User: The target is a nuclear transport factor 2 family protein from Eubacteriales: MDFRNTLELHLDSMKNKNLNKFISTVRLEDIILIMPNGTLIREKDKFLELHRSWFEDNDWSLNYEIINIEEASEMAYALININYNDCDEKGNIIKMNYFLNLIFRKYEGMWLLIYDQNTIYK

The starting binder is a nanobody: EVQLVESGGGLVQPGGSLRLSCAASGFTVSAYTMSWVRQAPGKGLEWIGRIEVDGDIAYNPSLKSLVTISRDNSKNTLYLQMNSLRAEDTATYYCARGGFLGYEIKYWGQGTTVTVSS

This is the structural model for those sequences.
């Protein structure tokens, strides 16, 4: 699968909350996640727990727009704009805009995510 | 299923102390940002403080001298120690867990009521 199709699978699986498809695009042994609040996650089990809990939550939705892509032979990055909508258990509205910076590396012909940084903006 | 159950509320005299507990189930407390929030009768929500995954704690500056947040990972429980209580500290106290963004308060307990009265 080429990089563009892998990137779209990753983003669409996030939007559709399909954990298995989402994880299929991730290099779990090497993944680095920086959460929107700045928390650094380097452990596979914490990465999985966070996304499992997040994807089981039916209240939120997001839209994404790819801002930029740069692809080299063995590494690629994408910068994505995210518009996130949610609510808490009390019904309060949560809206957040953030940039998603994703870095993929090619492993035996497959593009796998190794770096996921989230940055809140205004 | 994410559940948060607060306990330890009740009637306490001015100047007294009280420790609130928040028992968590369906997730590991050390894997998420955990918060305490309160609501006085007829008032809005007031953020008390949070403990982060790495153990870093931030407090509302107006309450910092009165409260201490801690967690016991072996019991999957969050605590709020309150000292030198005043009538204005009368409120329902909520335990809360963040979501994926980490800044949001996403999951709420049912609350435990503290009444400071002579």
């Amino acid at each position: 699968m080429d990089f563009r199709n892998t990137l779209e699978l990753h983003l669409d699986s996030m939007k559709n909350k399909n954990l298995n498809k989402f994880i299929s695009t991730v290099r779990l042994e090497d993944i680095i996640l920086i959460m929107p609040n700045g928390t650094l996650i380097r452990e596979k089990d914490k990465f999985l727990e966070l996304h499992r809990s997040w994807f089981e939550d039916n209240d939120w939705s997001l839209n994404y727009e790819i801002i930029n892509i740069e692809e080299a032979s063995e590494m690629a990055y994408a910068l994505i704009n995210i518009n996130y909508n949610d609510c808490d258990e009390k019904g309060n509205i949560i809206k957040m805009n953030y940039f998603l910076n994703l870095i993929f590396r090619k492993y035996e012909g497959m593009w796998l995510l190794i770096y996921d940084q989230n940055t809140i903006y205004k | 299923e994410v559940q948060l159950v607060e306990s330890g509320g009740g009637l306490v005299q001015p100047g007294g102390s009280l420790r609130l507990s928040c028992a968590a189930s369906g997730f590991t407390v050390s894997a998420y940002t955990m918060s305490w929030v309160r609501q006085a009768p007829g008032k809005g929500l007031e953020w008390i403080g949070r403990i982060e995954v790495d153990g870093d704690i931030a407090y509302n500056p107006s309450l910092k001298s009165l409260v201490t947040i801690s967690r016991d990972n072996s019991k999957n429980t969050l605590y709020l120690q309150m000292n030198s209580l005043r009538a204005e500290d009368t409120a329902t106290y909520y335990c809360a867990r963040g979501g994926f963004l980490g800044y949001e308060i996403k999951y709420w307990g049912q609350g435990t009521t503290v009444t400071v009265s002579s």

How does it sit?

Advisor: Mostly through CDR3. With each chain numbered sequentially, binder F100 and L101 lie against a hydrophobic target patch including P36, W54, Y84, M96 and Y98, while binder K106 forms salt bridges with target D57, D59 and D86. CDR1 meets the target helix at E49 and L50, and CDR2 meets a strand at T39. All structures and outcomes here come from computation, with no affinity measured.

User: What does E to I at position 104 do?

Advisor: The mutant ranks far lower than the start. Binder E104 in CDR3 rests against target I94, but with isoleucine no reliable pose emerges. Despite that hydrophobic neighbour, the position may need a polar or acidic group.

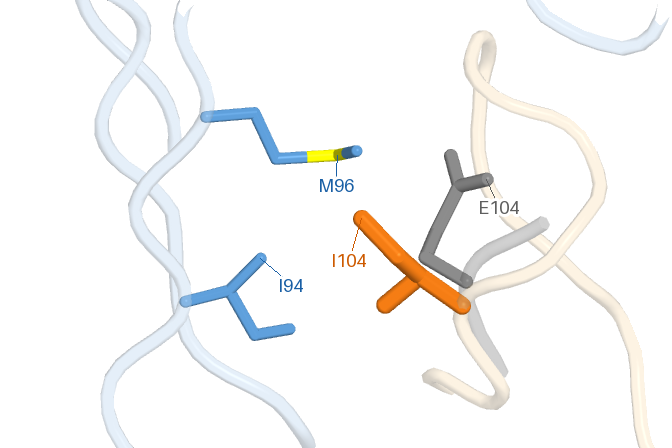
E to I at position 104 near target I94 and M96, with the old side chain gray, the new orange and target residues blue. These views use one predicted model apiece and draw its polar contacts as dashes; the description keeps to bonds found in a majority of the models.

User: And G to I at position 99?

Advisor: Predicted affinity increases, making this the current lead. Binder G99 only grazes target M35, whereas isoleucine reaches target D86 and I94, plausibly filling empty space beside CDR3. The pose shifts, and binder S30 gains hydrogen bonds to target K46 and E49 while binder R97 loses one to target S53.

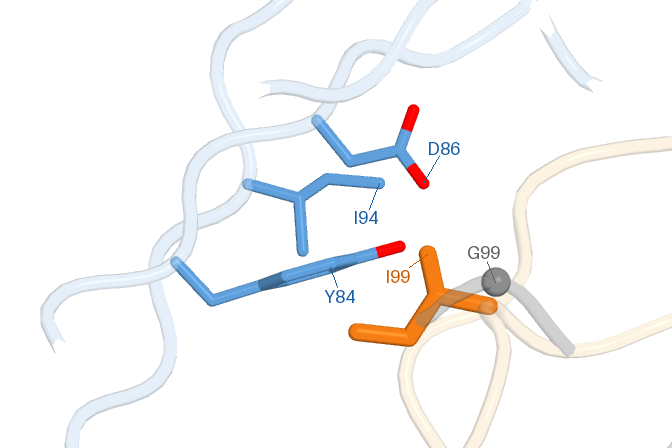
G to I at position 99 near target Y84, D86 and I94, with the old binder laid onto the new pose.

User: What about Y to W at position 32 with Y to E at 103?

Advisor: This mutant scores above the current lead and replaces it. In CDR1, tyrosine bonds to the backbone of target S53; the broader tryptophan bonds to S53 and lies against both it and W54. Binder position 103 gives up its contact with target N37. Better helix coverage may explain the gain, though neither swap is isolated.

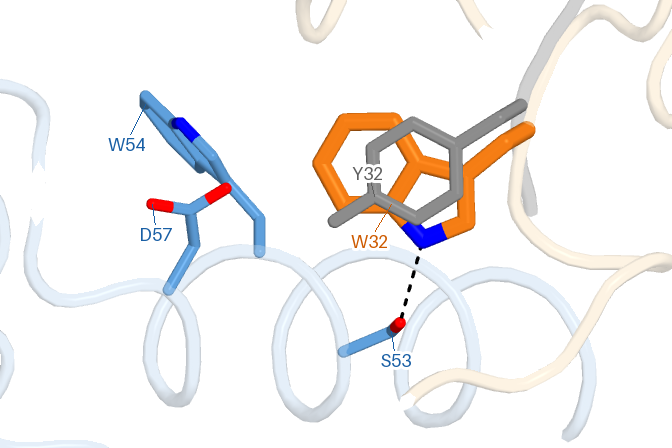
Y to W at position 32 near target S53, W54 and D57.

User: S to M at position 30, W to D at 32, L to V at 101 and E to D at 104?

Advisor: The combination is far inferior by the score, with no dependable pose. It removes the binder's S30 hydroxyl and W32 ring and shortens L101, which touches target M35, P36 and Y98. Lost packing is a likely cause, but the blame cannot be divided.

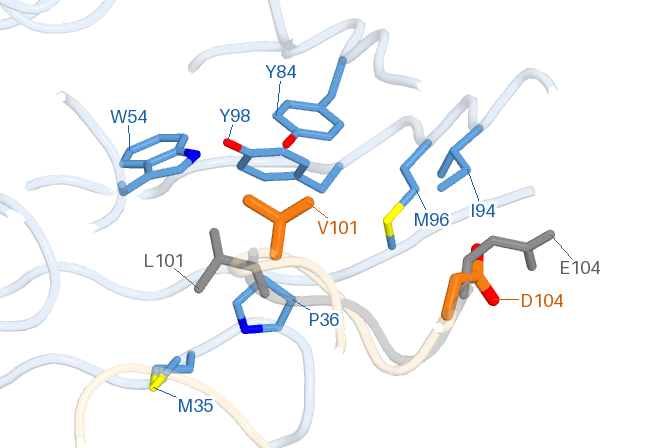
L to V at position 101 and E to D at 104 near target M35, P36, I94 and Y98.

User: F to L at position 27, S to P at 30, I to V at 105 and Y to W at 107?

Advisor: Predicted affinity decreases sharply, and the binder's placement becomes uncertain. In the current lead, binder S30 bonds to target K46 and E49, and binder Y107 to target D59; the other two positions make only glancing contact. Losing both hydroxyls, or constraining CDR1 with proline, could be responsible.

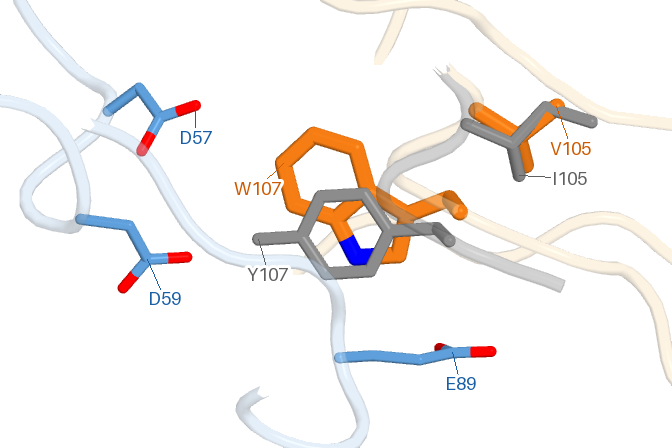
Y to W at position 107 and I to V at 105 near target D57, D59 and E89.

User: W to Y at position 32, G to R at 102, E to R at 104 and K to S at 106?

Advisor: This ranks far lower and yields no trustworthy complex. Serine cannot reproduce the salt bridges from binder K106 to the target's aspartates, and arginines elsewhere in CDR3 apparently do not compensate. Any of the swaps could contribute.

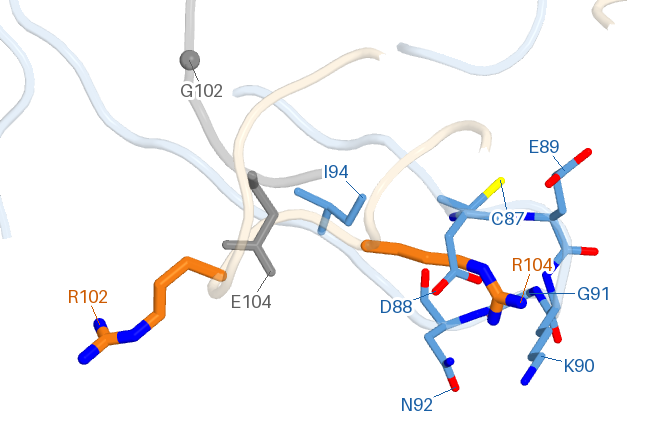
G to R at position 102 and E to R at 104, laid onto the earlier pose near target D88, E89, K90 and I94.

User: How about E to D at position 52 alone?

Advisor: Predicted affinity is essentially unchanged, so the current lead stays. This CDR2 acid trades a hydrogen bond with target N37 for one with T39, while binder T28 takes over from S30 in bonding to target E49. The exchanges seem to balance.

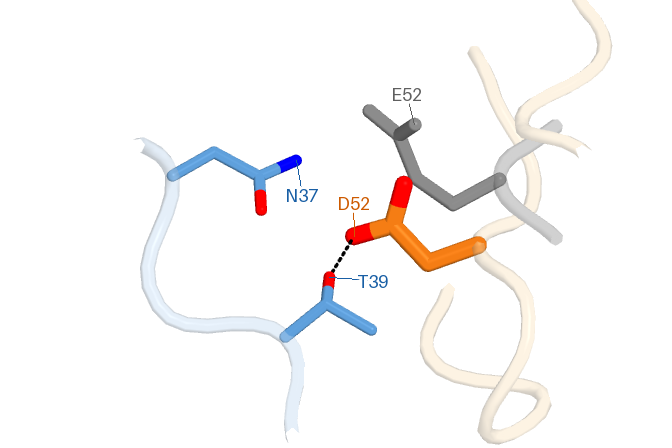
E to D at position 52 near target N37 and T39.

User: I to P at position 99?

Advisor: It scores far below the current lead. Isoleucine nestles against target D86, I94 and M96, while proline merely brushes Y84 and D86. As with glycine, the side chain probably lacks reach, and proline may also distort the loop.

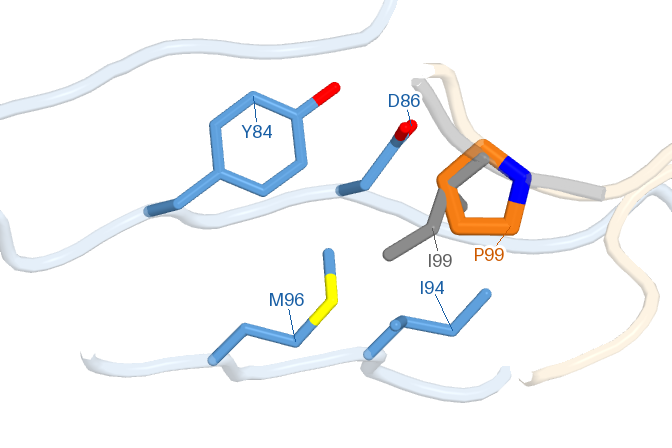
I to P at position 99 near target Y84, D86, I94 and M96.

User: D to N at position 54?

Advisor: The mutant ranks lower. Either residue touches target T39, but binder V53 loses its backbone hydrogen bond to target K46, and binder R71 now sits near that lysine. Removing the acid may leave these positive charges less well offset.

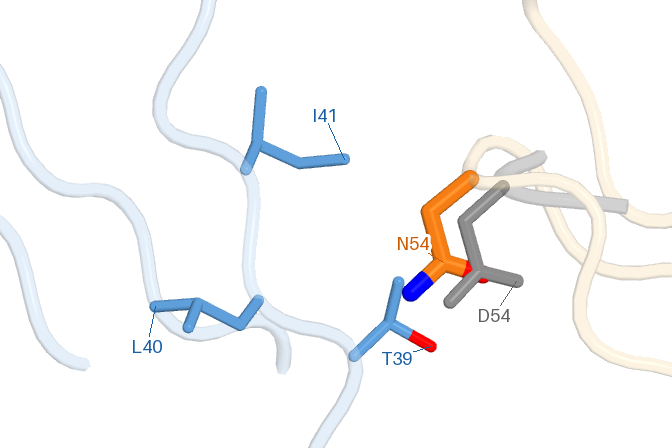
D to N at position 54 near target T39, L40 and I41.

User: S to Q at position 30 with K to Y at 106?

Advisor: Predicted affinity decreases greatly, and no convincing pose remains. Neutral tyrosine cannot supply lysine's charge to target D57, D59 and D86. That seems the likelier cause, although glutamine could also disturb CDR1's hydrogen bonds to the helix.

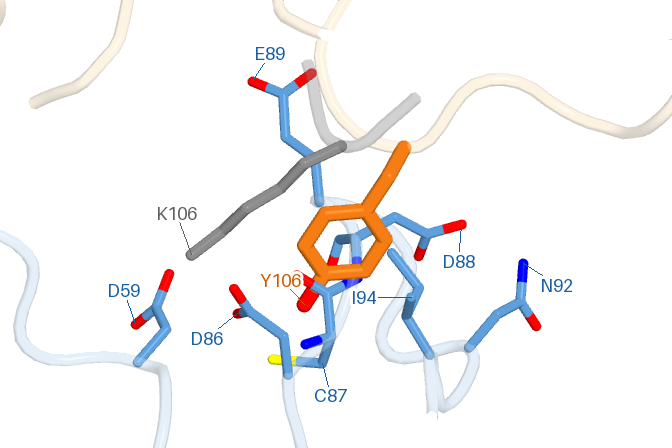
K to Y at position 106, laid onto the earlier pose near target D59, D86, C87 and E89.

User: F to L at position 27, S to D at 30, V to I at 53 and D to A at 54?

Advisor: By the score, this is far inferior. Binder D30 gains a salt bridge with target K46, and binder I53 touches target I41 and L50. However, alanine scarcely reaches target T39, binder A31 loses its helix contacts, and binder W32 loses its hydrogen bond. The new charge pair apparently cannot repay those losses.

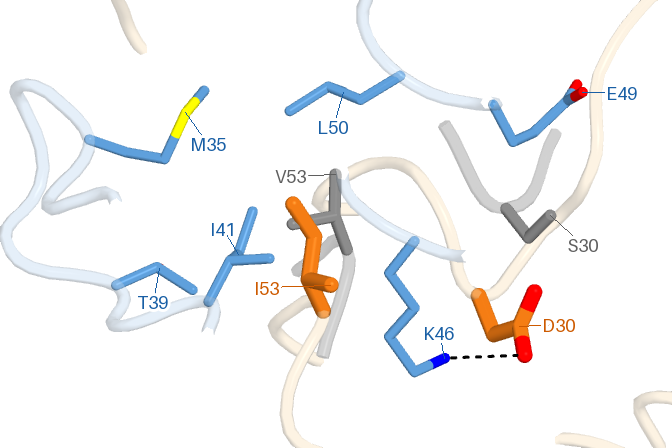
V to I at position 53 and S to D at 30 near target I41, K46, E49 and L50.

User: T to A at position 33, D to N at 54, F to H at 100 and E to D at 104?

Advisor: This mutant ranks higher and becomes the current lead. Binder N54 keeps target T39 and adds a hydrogen bond to the L40 backbone. Histidine retains target W54 but not L50, aspartate still meets target I94, and position 33 has no steady contact either way. Elsewhere, binder V53 and L101 gain target I41 and N118 respectively. Since the position 54 swap ranks lower alone, its value seems to depend on its companions.

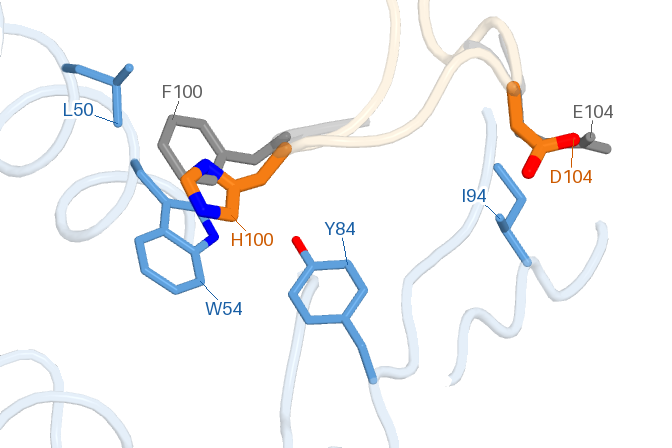
F to H at position 100 and E to D at 104 near target L50, W54, Y84 and I94.

User: What does E to D at position 52 do in this background?

Advisor: Now it scores far below the current lead. Glutamate here bonds to both target N37 and T39, whereas aspartate hardly reaches T39, and binder N54 loses that contact too. The shortening tolerated earlier probably matters once CDR2 depends on glutamate's full length.

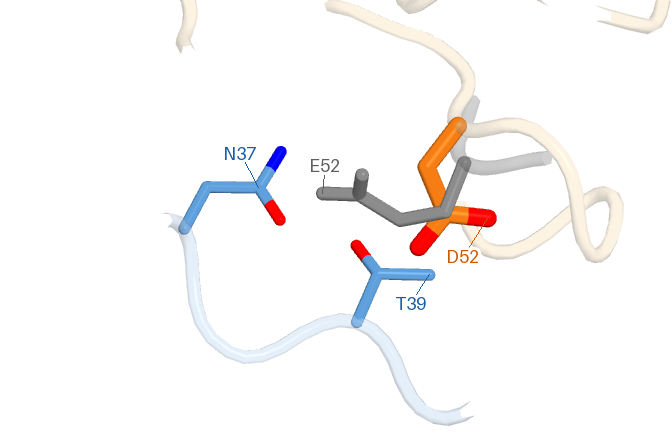
E to D at position 52 beside target N37 and T39.

User: And K to Y at position 106 by itself?

Advisor: Predicted affinity decreases steeply, without a credible pose. This isolates the lysine, and suggests that its flexible, positively charged side chain anchors the binder among target D57, D59 and D86.

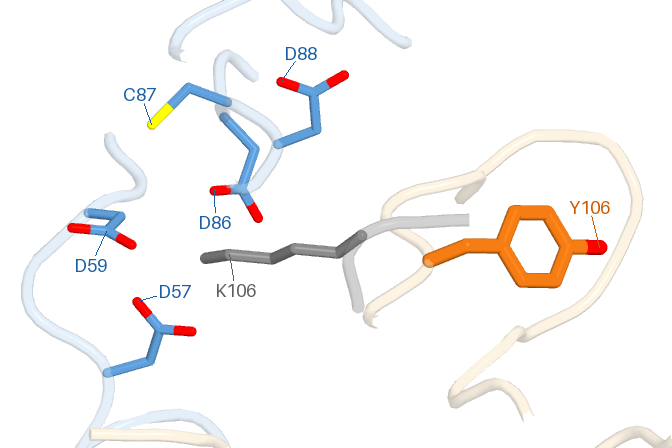
K to Y at position 106, laid onto the earlier pose near target D57, D59 and D86.

User: I to T at position 57?

Advisor: It ranks far lower. Neither side chain at this CDR2 position touches the target consistently, so the contacts do not explain the result.

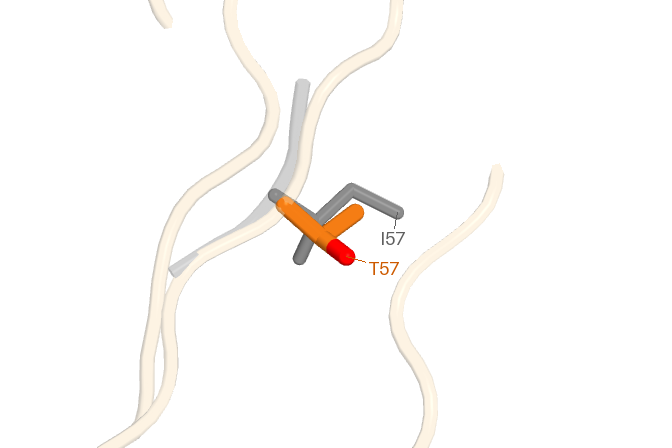
I to T at position 57, with the old binder laid onto the new pose and no target residue close enough to draw.

User: W to Y at position 32, N to D at 54, H to F at 100 and D to E at 104?

Advisor: These reversions are far inferior by the score. Phenylalanine touches more of the target, adding M35 and L50, but tyrosine only skims target S53 and W54, and the bond to target L40 disappears. This fits a role for binder W32 and N54 without separating them.

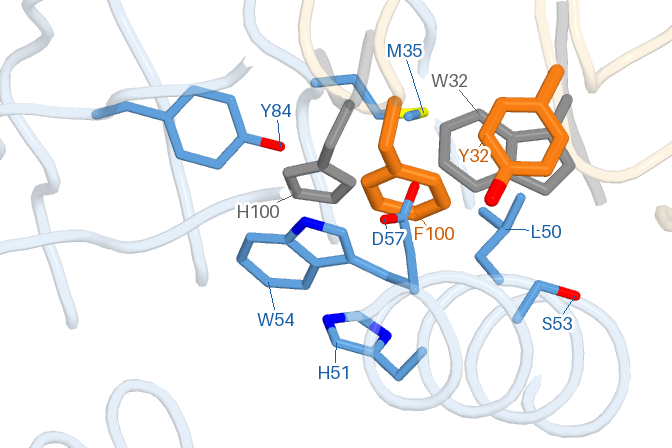
H to F at position 100 and W to Y at 32 near target M35, L50, S53 and W54.

User: E to D at position 52 with H to F at 100?

Advisor: The pair scores below the current lead. Aspartate again loses the bonds to target N37 and T39, while phenylalanine adds target L50 alongside W54. The drop is smaller than with aspartate alone, so phenylalanine may partly compensate.

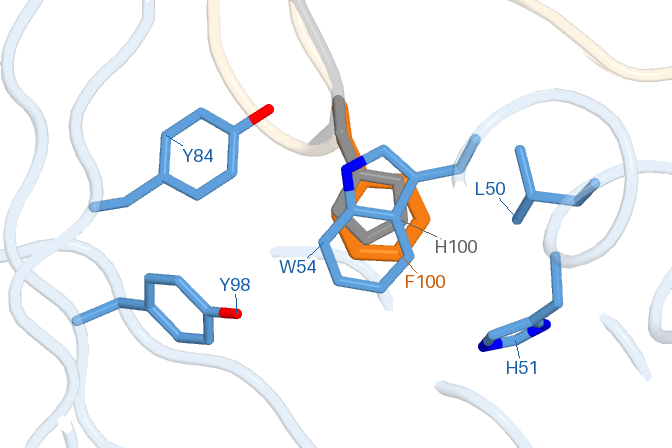
H to F at position 100 near target L50, H51 and W54.

User: V to Q at position 53 with L to W at 101?

Advisor: Predicted affinity decreases markedly. Glutamine trades target I41 for M35. Tryptophan reaches target L33, W54, Y84 and M96 but gives up Y98 and N118, and binder I99 loses target M96. The large ring may crowd its neighbours, or glutamine may suit its hydrophobic surroundings poorly.

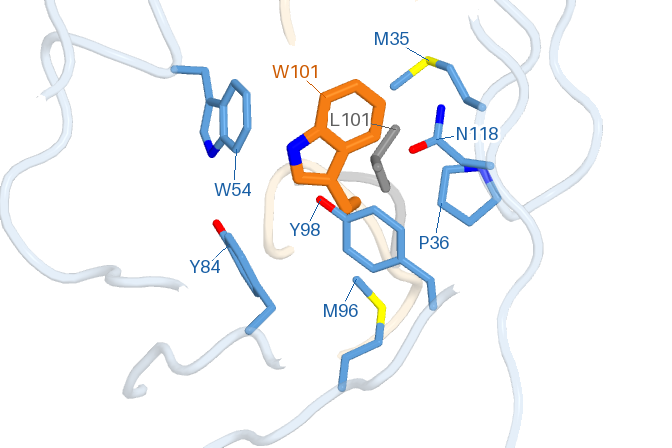
L to W at position 101 near target M35, P36, W54, Y84 and M96.

User: L to F at position 101 with Y to W at 107?

Advisor: This ranks far lower. Phenylalanine gains target W54 but, like tryptophan at that position, loses Y98 and N118. Binder position 107 keeps its contact with target E89. Leucine's branched shape may fit better than a flat ring, although neither aromatic swap at 101 is made alone.

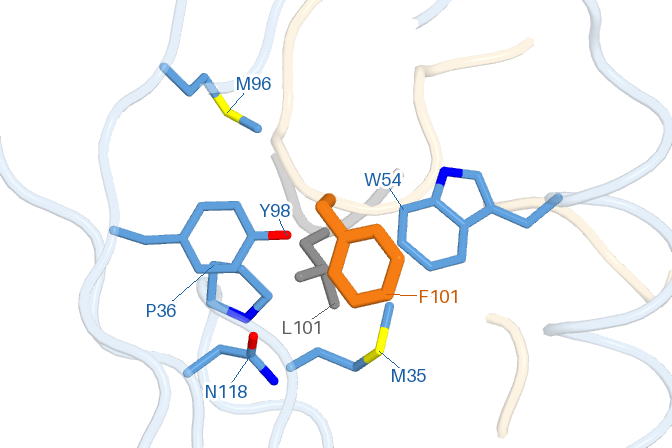
L to F at position 101 near target M35, P36, W54, Y98 and N118.

User: Which design is best overall?

Advisor: The current lead, which ranks far higher than the start and has a confidently predicted interface: EVQLVESGGGLVQPGGSLRLSCAASGFTVSAWAMSWVRQAPGKGLEWIGRIEVNGDIAYNPSLKSLVTISRDNSKNTLYLQMNSLRAEDTATYYCARGIHLGEDIKYWGQGTTVTVSS

It carries forward W32, A33, N54, I99, H100, E103 and D104.

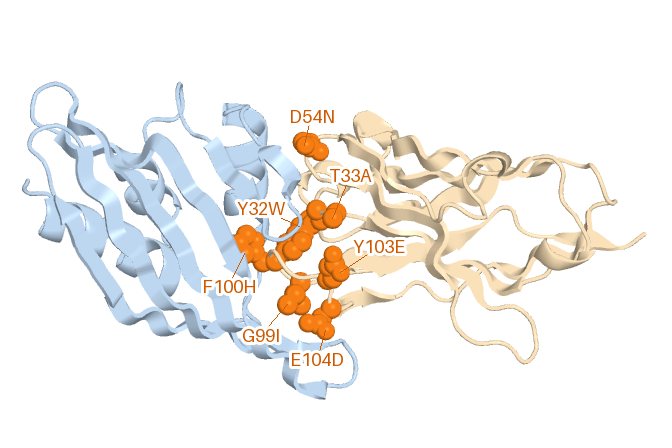
The final complex, with the target pale blue, the binder pale orange and side chains that differ from the start as orange spheres.

User: What does this target want from a binder?

Advisor: The predictions favor lysine at binder position 106 facing target D57, D59 and D86, and branched hydrophobic side chains in CDR3: isoleucine at 99 against target I94 and M96, and probably leucine at 101 against target M35, P36 and Y98. They also favor tryptophan at 32 and a ring at 100 over target W54, with an acid at 104.

In CDR2, the preferred arrangement has glutamate at 52 reaching target N37 and T39, valine at 53 against target I41 and L50, and, in this background, asparagine at 54 bonding to the target backbone. Isoleucine at 57 is worth keeping despite its lack of steady contact.

The predictions argue against losing the charge at 106, proline at 99, isoleucine at 104 and shortening 52 once it bonds to both partners. More tentatively, they disfavor aromatic bulk at 101, even when it touches more of the target.